The target is a bacterial MOSC domain-containing protein.

Target sequence: MRSLADLDAHLDNVRAAPRDSGTIELIVLRTSVGERAVVDEAELDIERGVVGDRWITSRSRHTPDGSPHPDQQLTLMSVRSAGAITERDRWPLAGDQLYVDLDLSQENLPIGTQLLLGEALVEISALPHLGCAKFTERFGSDATKWVNGDVGKLLRLRGVNARIVRGGVVRRGDTLRRPG

Starting minibinder: MLTLEEFIELFEKKEIKDYNDFILKIREVDDEEFRKEYDEFDDEYDAEDFEDLVEFLEEYMEKHPGGKKKKKKKK

Computed backbone of the complex, before any changes:
């Protein structure tokens, strides 16, 4: 487990990520509780979320009937942040669907920013994405302090929640960028 | 390491201040049944703010009053 000082040494590399056009480097589905599948492509659907991911069976305090929160349909995590925390073969344990090389900071991608992911379109949602108890168990308390601290929140070191605005298939290696 | 009673006492005293503090403290709770219930909540809800965690714990305390000391009425 890396110390907070070792993690902080990676901040310049995280900040140096592309700001405008990035790459989808890994796609992971949460196929059931505690299970992960690394896939080469996934369908994004406005109603079902990332198809095959268990978001569709989740519950939310933020919806009137406890149904899955549309603003949590998928998460993006910086590969530079994930790489600072752990080795690539352990990234799926974080629980994100898309591991990307793009500057995910609040400055670069304010809430409401839309991104083209291949043919799909997503929107950065307001719901914060933070290191939880399972994240801490998997990666240690210093990793949680790093991602949940003030700098970690501004840079979105844990990642960012998004909603699907237009469906489509995303593939490993696809570009993600703002439309236009 | 915290007992469940100690963790609940910290919560009732408002000594668990935010999401991060809750997350770091709950890891220290040495109570198998509580940890199982928290893990199930976490798996089901993808909870990402402090209010979700507070609500979980308040609901747990209502269902398990033996883990919570009853406040005495003042005369």
């Amino acid at each position: 487990m890396r110390s907070l000082a070792d993690l902080d040494a990676h901040l310049d590399n995280v900040r140096a990520a592309p700001r405008d056009s990035g790459t989808i480097e890994l796609i992971v589905l949460r196929t059931s509780v505690g299970e992960r599948a690394v896939v080469d492509e996934a369908e994004l659907d406005i109603e079902r979320g990332v198809v095959g991911d268990r978001w569709i069976t989740s519950r939310s305090r933020h919806t009137p009937d406890g149904s899955p929160h549309p603003d949590q349909q998928l998460t993006l995590m910086s590969v530079r942040s994930a790489g600072a925390i752990t080795e690539r073969d352990r990234w799926p344990l974080a629980g994100d669907q898309l591991y990307v090389d793009l500057d995910l900071s609040q400055e670069n991608l304010p809430i409401g920013t839309q991104l083209l992911l291949g043919e799909a379109l997503v929107e950065i949602s307001a719901l914060p994405h933070l290191g939880c108890a399972k994240f801490t168990e998997r990666f240690g308390s210093d990793a949680t302090k790093w991602v949940n601290g003030d700098v970690g929140k501004l840079l979105r070191l844990r990642g960012v929640n998004a909603r699907i605005v237009r469906g489509g298939v995303v593939r490993r290696g696809d570009t993600l960028r703002r439309p236009g | 390491m915290l007992t469940l009673e100690e963790f609940i006492e910290l919560f009732e005293k408002k000594e668990i201040k935010d999401y991060n503090d809750f997350i770091l403290k709950i890891r220290e709770v040495d109570d198998e049944e509580f940890r199982k219930e928290y893990d199930e909540f976490d798996d089901e809800y993808d909870a990402e703010d402090f209010e979700d965690l507070v609500e979980f714990l308040e609901e747990y305390m209502e269902k398990h009053p033996g883990g919570k000391k009853k406040k005495k009425k003042k005369k």

All structures and outcomes here are computed, with no laboratory measurement of affinity behind them.

What happens when the binder takes R27K and E48L together? R27 rests against target T136, while E48, in a loop, hydrogen-bonds to target Q72, H129, N161 and the L130 backbone. The variant scores level with the start and is set aside. K27 still meets T136, but L48 only grazes target R61. New contacts from binder F41 and D46 may offset the lost hydrogen bonds.

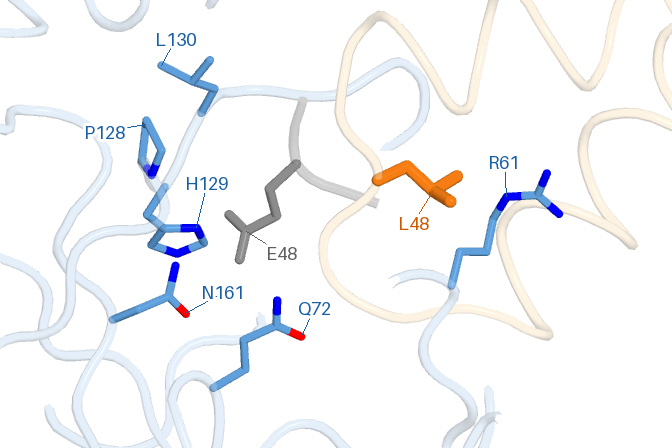
E48L is shown near target Q72, H129 and N161, with the old side chain gray, the new one orange and target residues blue. Here and below, any dashes link polar atoms that lie close in one sampled model; the discussion ignores those that don't recur across predictions.

How does E44Y fare? Binder E44, in helix 3, lies against target R59, forming a salt bridge and a backbone-to-backbone hydrogen bond. The mutation is computed to be unfavorable and is dropped. The variant has no reliably predicted pose, so its contacts offer no explanation, though the ring may be too bulky here.

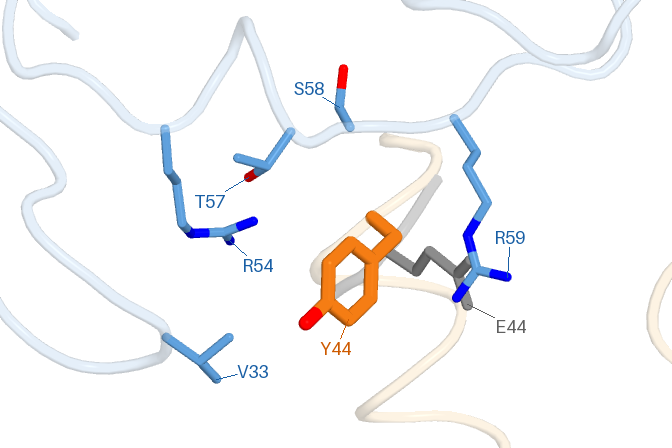
E44Y is shown with target T57, S58 and R59.

What does N20T do? Binder N20, in helix 2, touches and hydrogen-bonds to target N148. This variant scores far above the start and becomes the running best. T20 makes the same contacts, which leaves the gain unexplained. Perhaps the compact, branched threonine holds its polar group in place more easily.

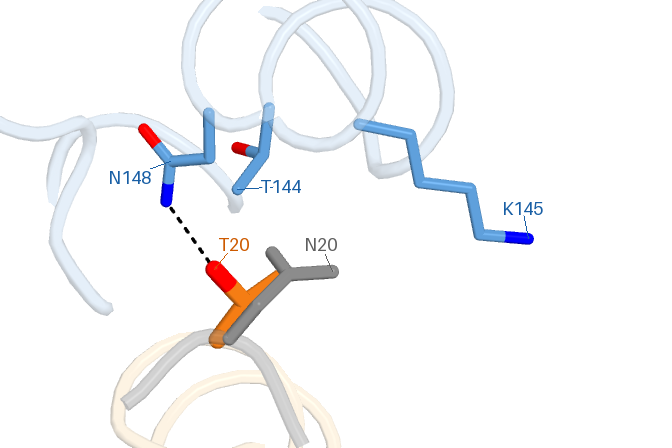
N20T is shown beside target T144, K145 and N148.

What about E44L? In the running best, binder E44 has its side-chain contact and backbone hydrogen bond with target R59, but no salt bridge. The mutation is expected to help and is carried forward. L44 preserves both interactions. Leucine probably suits the nonpolar stretch of the arginine side chain without the bulk of tyrosine.

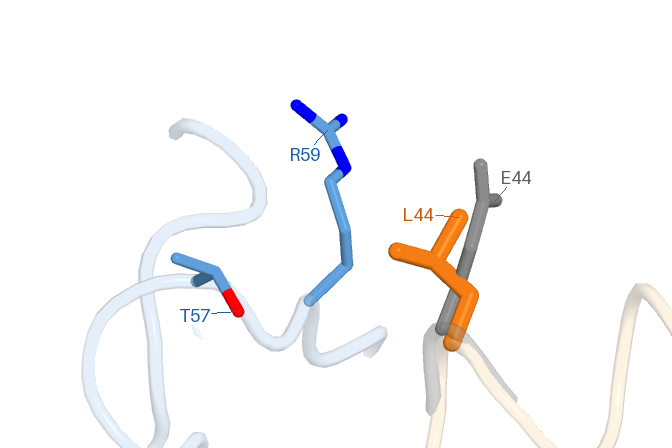
E44L is shown next to target T57 and R59.

What follows from F41L? Binder F41, in helix 3, only brushes target R61. The variant scores below the running best and is discarded. L41 is just as peripheral, yet binder E48 loses its hydrogen bonds to target Q72 and N161, and binder D49 its bond to target H62. The ring may help position the binder's loop.

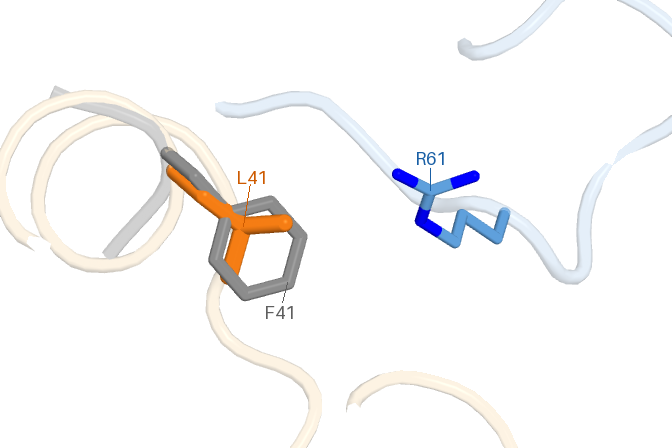
F41L is shown with target R61.

What is the effect of R27T? Binder R27, in helix 2, now leans on target A133 and forms a salt bridge with target E137. The mutation is expected to hurt badly, so arginine stays. T27 has no lasting contact with the target, and the binder adopts another pose. Reaching this target helix probably takes a long, positive side chain, which the earlier lysine also supplied.

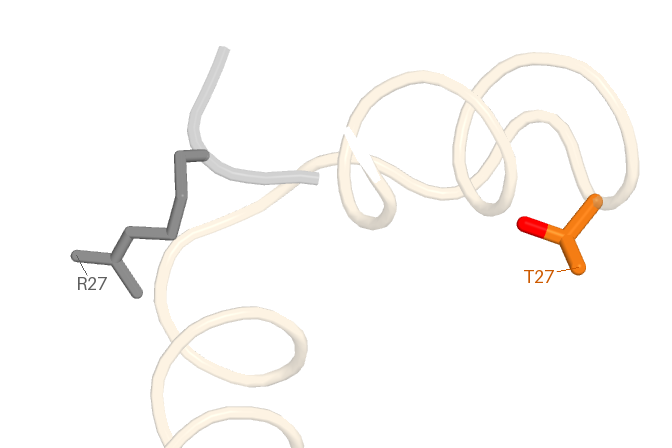
R27T is shown with the old binder laid onto the new pose, and no target residue is near enough to draw.

How does E55D compare? Binder E55, in helix 4, lies along target R61 and pairs with its charge. The variant scores about even with the running best and is not adopted. The shorter D55 still touches R61 but loses the salt bridge, suggesting that this charge pair adds little.

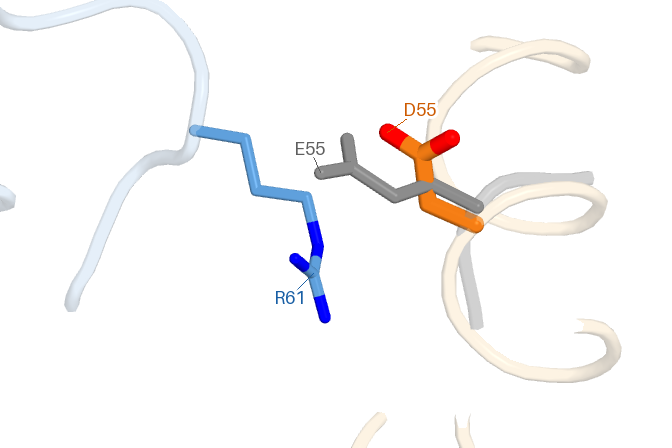
E55D is shown beside target R61.

What comes of D43N? Binder D43, in helix 3, touches target V33, makes a backbone hydrogen bond with target R54 and forms a salt bridge with target K134. The mutation is computed to be neutral and is left out. N43 retains the V33 and R54 interactions and hydrogen-bonds to K134, so an uncharged polar group appears sufficient.

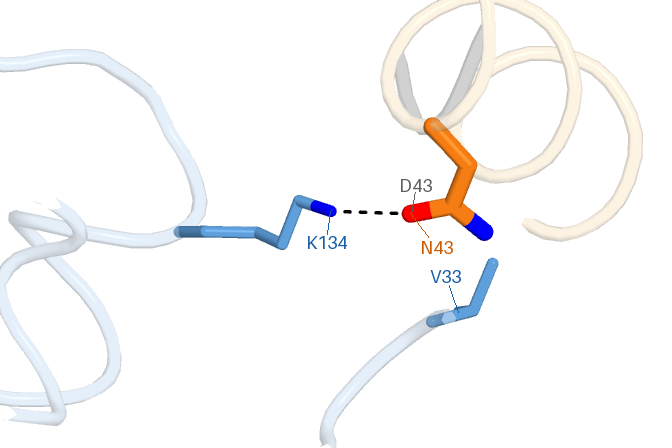
D43N is shown with target V33 and K134.

How do Y45H and E48F fare as a pair? Binder Y45, at the end of helix 3, covers target R59, S60 and R61, while binder E48 has its hydrogen bonds around target H129. The pair is computed to be unfavorable and is dropped. The smaller H45 no longer reaches R61, and F48, whose ring cannot replace those bonds, only skims target C132. Either mutation could be responsible.

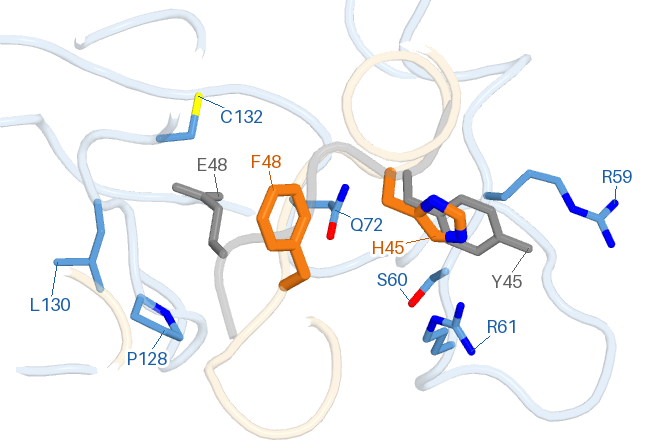
Y45H and E48F are shown among target R59, S60, R61, Q72 and C132.

What does E48D do on its own? Binder E48 reaches target Q72, H129, N161 and the L130 backbone. The variant scores below the running best, and glutamate remains. D48 holds on to H129 and L130 but misses Q72 and N161. With the charge unchanged, shorter reach is the likely cause, although the first variant shows that losses here can be tolerated in another setting.

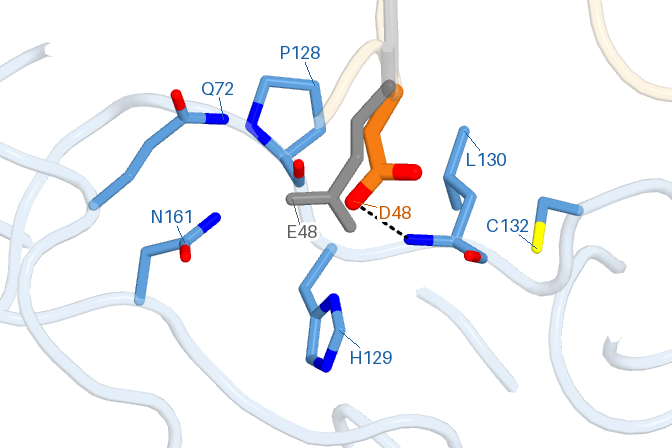
E48D is shown with target Q72, H129, L130 and N161.

What happens with D42G and E59Y? Binder D42, in helix 3, makes glancing contact with target K134, and binder E59, in helix 4, forms a salt bridge with target R61. Together the mutations are computed to be strongly unfavorable, and neither is kept. Neither new residue stays in touch with the target, and binder E48 parts from target H129. Glycine may loosen the helix, or the lost charges may matter; this variant cannot separate the two.

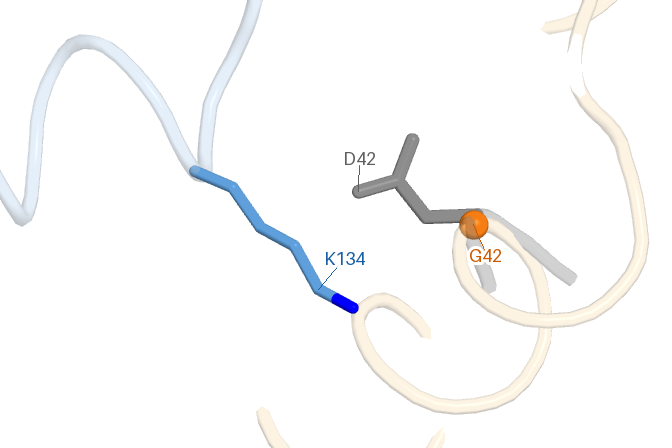
D42G is shown near target K134.

What about E55Q? Binder E55 still has its contact and salt bridge with target R61. The mutation is expected to make little difference, and the running best stands. Q55 lies against R61 without the charge pair. Like aspartate, it suggests that this salt bridge is dispensable.

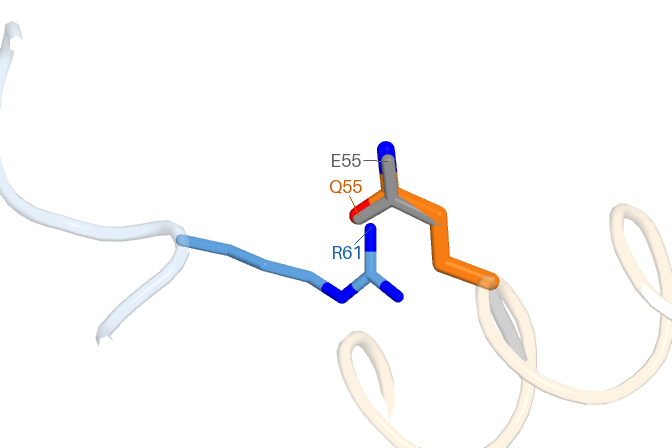
E55Q is shown next to target R61.

How does Y19K turn out? Binder Y19, in helix 2, sits against target L130 and C132. The variant scores far below the running best and is discarded. K19 touches only L130, and binder E48 loses its hydrogen bonds to target Q72 and H129. A flexible, charged chain probably covers this nonpolar patch less well than a ring.

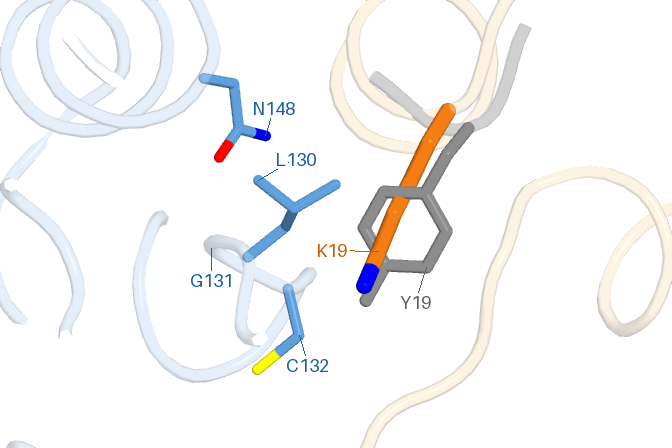
Y19K is shown with target L130, G131 and C132.

What follows from D43L? Binder D43 engages target V33, R54 and K134. The mutation is expected to hurt considerably and is not retained. L43 keeps only the V33 contact, and binder E48 and D49 also lose hydrogen bonds. Since asparagine is tolerated, the likely requirement is a polar group facing these basic target residues.

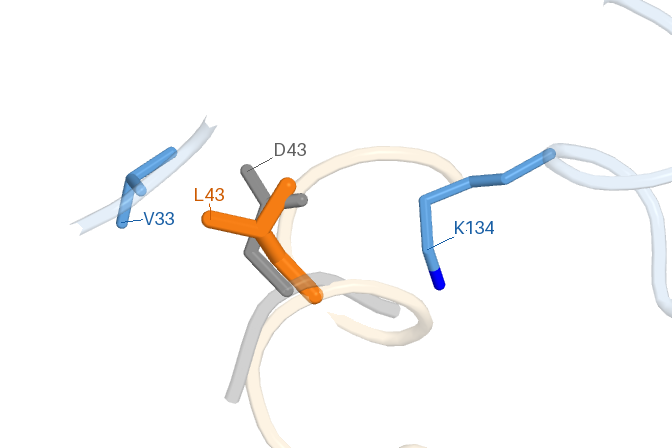
D43L is shown beside target V33 and K134.

What do I23V and D42E do together? Binder I23, in helix 2, rests on target C132 and A133, while binder D42 just grazes target K134. The pair is computed to be favorable and becomes the running best. V23 preserves the old contacts, and the longer E42 reaches C132 and A133 and hydrogen-bonds to the backbone of A133 and K134. A carboxylate suits exposed backbone NH groups at the start of a target helix, and valine may make room for it, but neither mutation is tested alone.

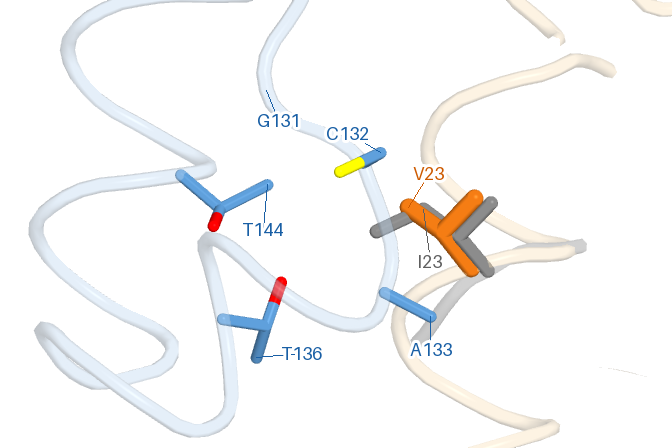
I23V is shown with target C132, A133 and T136.

What is the effect of D46K? Binder D46, in the loop, forms a salt bridge with target R30 and a backbone hydrogen bond with target Q72. The variant scores below the running best and is set aside. K46 touches Q72 and hydrogen-bonds to target N161, but the salt bridge is gone. Placing a positive charge near R30 probably costs more than the new contacts return.

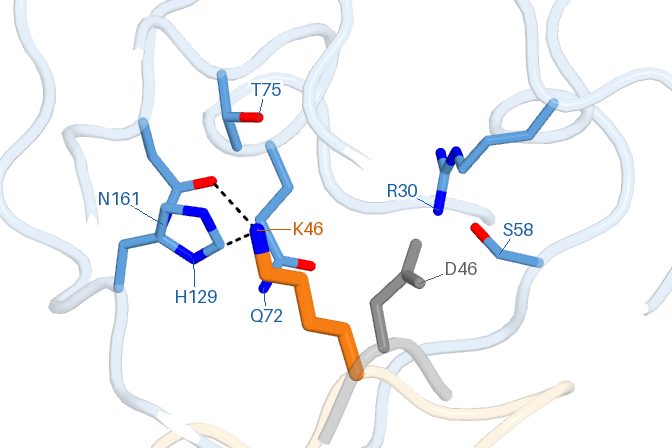
D46K is shown among target R30, Q72 and N161.

How do Y19F and E48Q fare together? Binder Y19 contacts target L130 and C132, and binder E48 hydrogen-bonds to target Q72, H129, L130 and N161. The combination is computed to be highly unfavorable and is dropped. F19 now meets target C132 and T144, while Q48 merely touches L130. The missing hydroxyl, the missing charge or both may unsettle the fit.

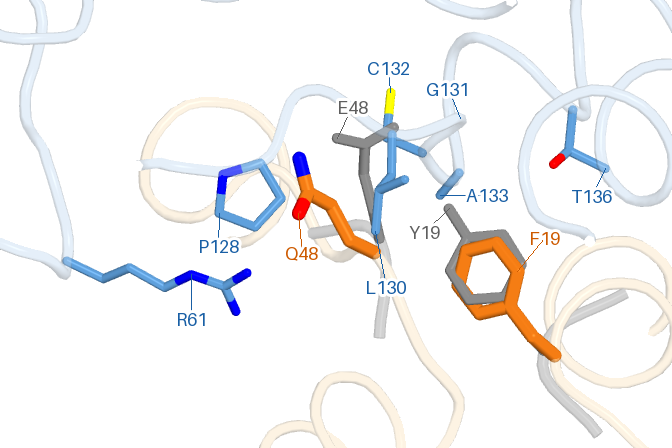
Y19F and E48Q are shown near target L130, C132 and A133, with the old binder laid onto the new pose.

What does Y19K do now that the binder carries V23 and E42? Binder Y19 still lies against target L130 and C132. The mutation is expected to hurt, and tyrosine stays. This time K19 touches both residues and hydrogen-bonds to the L130 backbone, although binder E48 again loses target Q72. Both lysine variants suggest that the ring fits better and helps keep E48 in place.

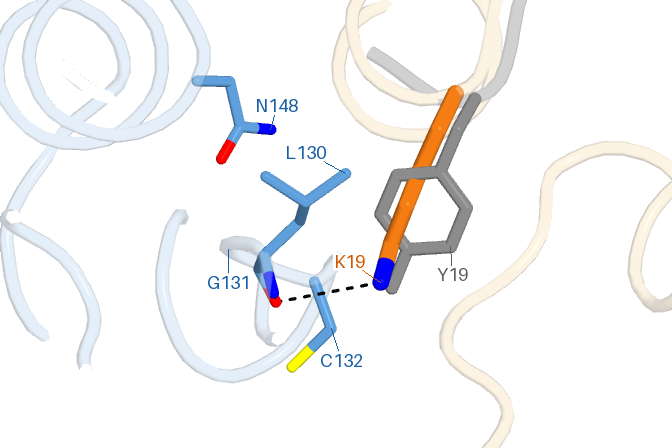
Y19K is shown with target L130, C132 and N148.

The best design overall carries N20T, I23V, D42E and E44L. It scores far above the start and has a confidently predicted interface.

Final sequence: MLTLEEFIELFEKKEIKDYTDFVLKIREVDDEEFRKEYDEFEDLYDAEDFEDLVEFLEEYMEKHPGGKKKKKKKK

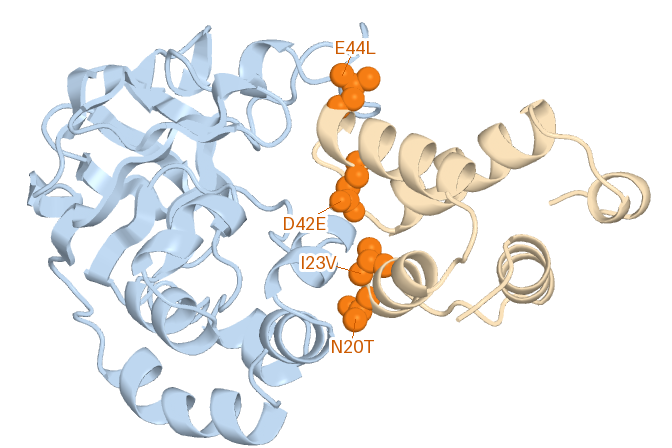
The final complex is shown with the target pale blue, the binder pale orange and side chains that differ from the start as orange spheres.

For this target, the predictions favor a binder whose helix 2 offers tyrosine at 19 against target L130 and C132, threonine at 20 beside target N148, and a long, positive side chain at 27. In helix 3 they favor phenylalanine at 41, a polar residue at 43 near target R54 and K134, and leucine at 44 against target R59. Valine at 23 and glutamate at 42 are favored as a pair around target C132 and A133. The binder's loop does best with aspartate at 46 facing target R30 and glutamate at 48 reaching target Q72, H129 and N161, while position 55 tolerates losing its salt bridge.

The binder substitutions that the predictions advise against are lysine at 19 or 46, threonine at 27, leucine at 41 or 43, tyrosine at 44 and the shorter aspartate at 48.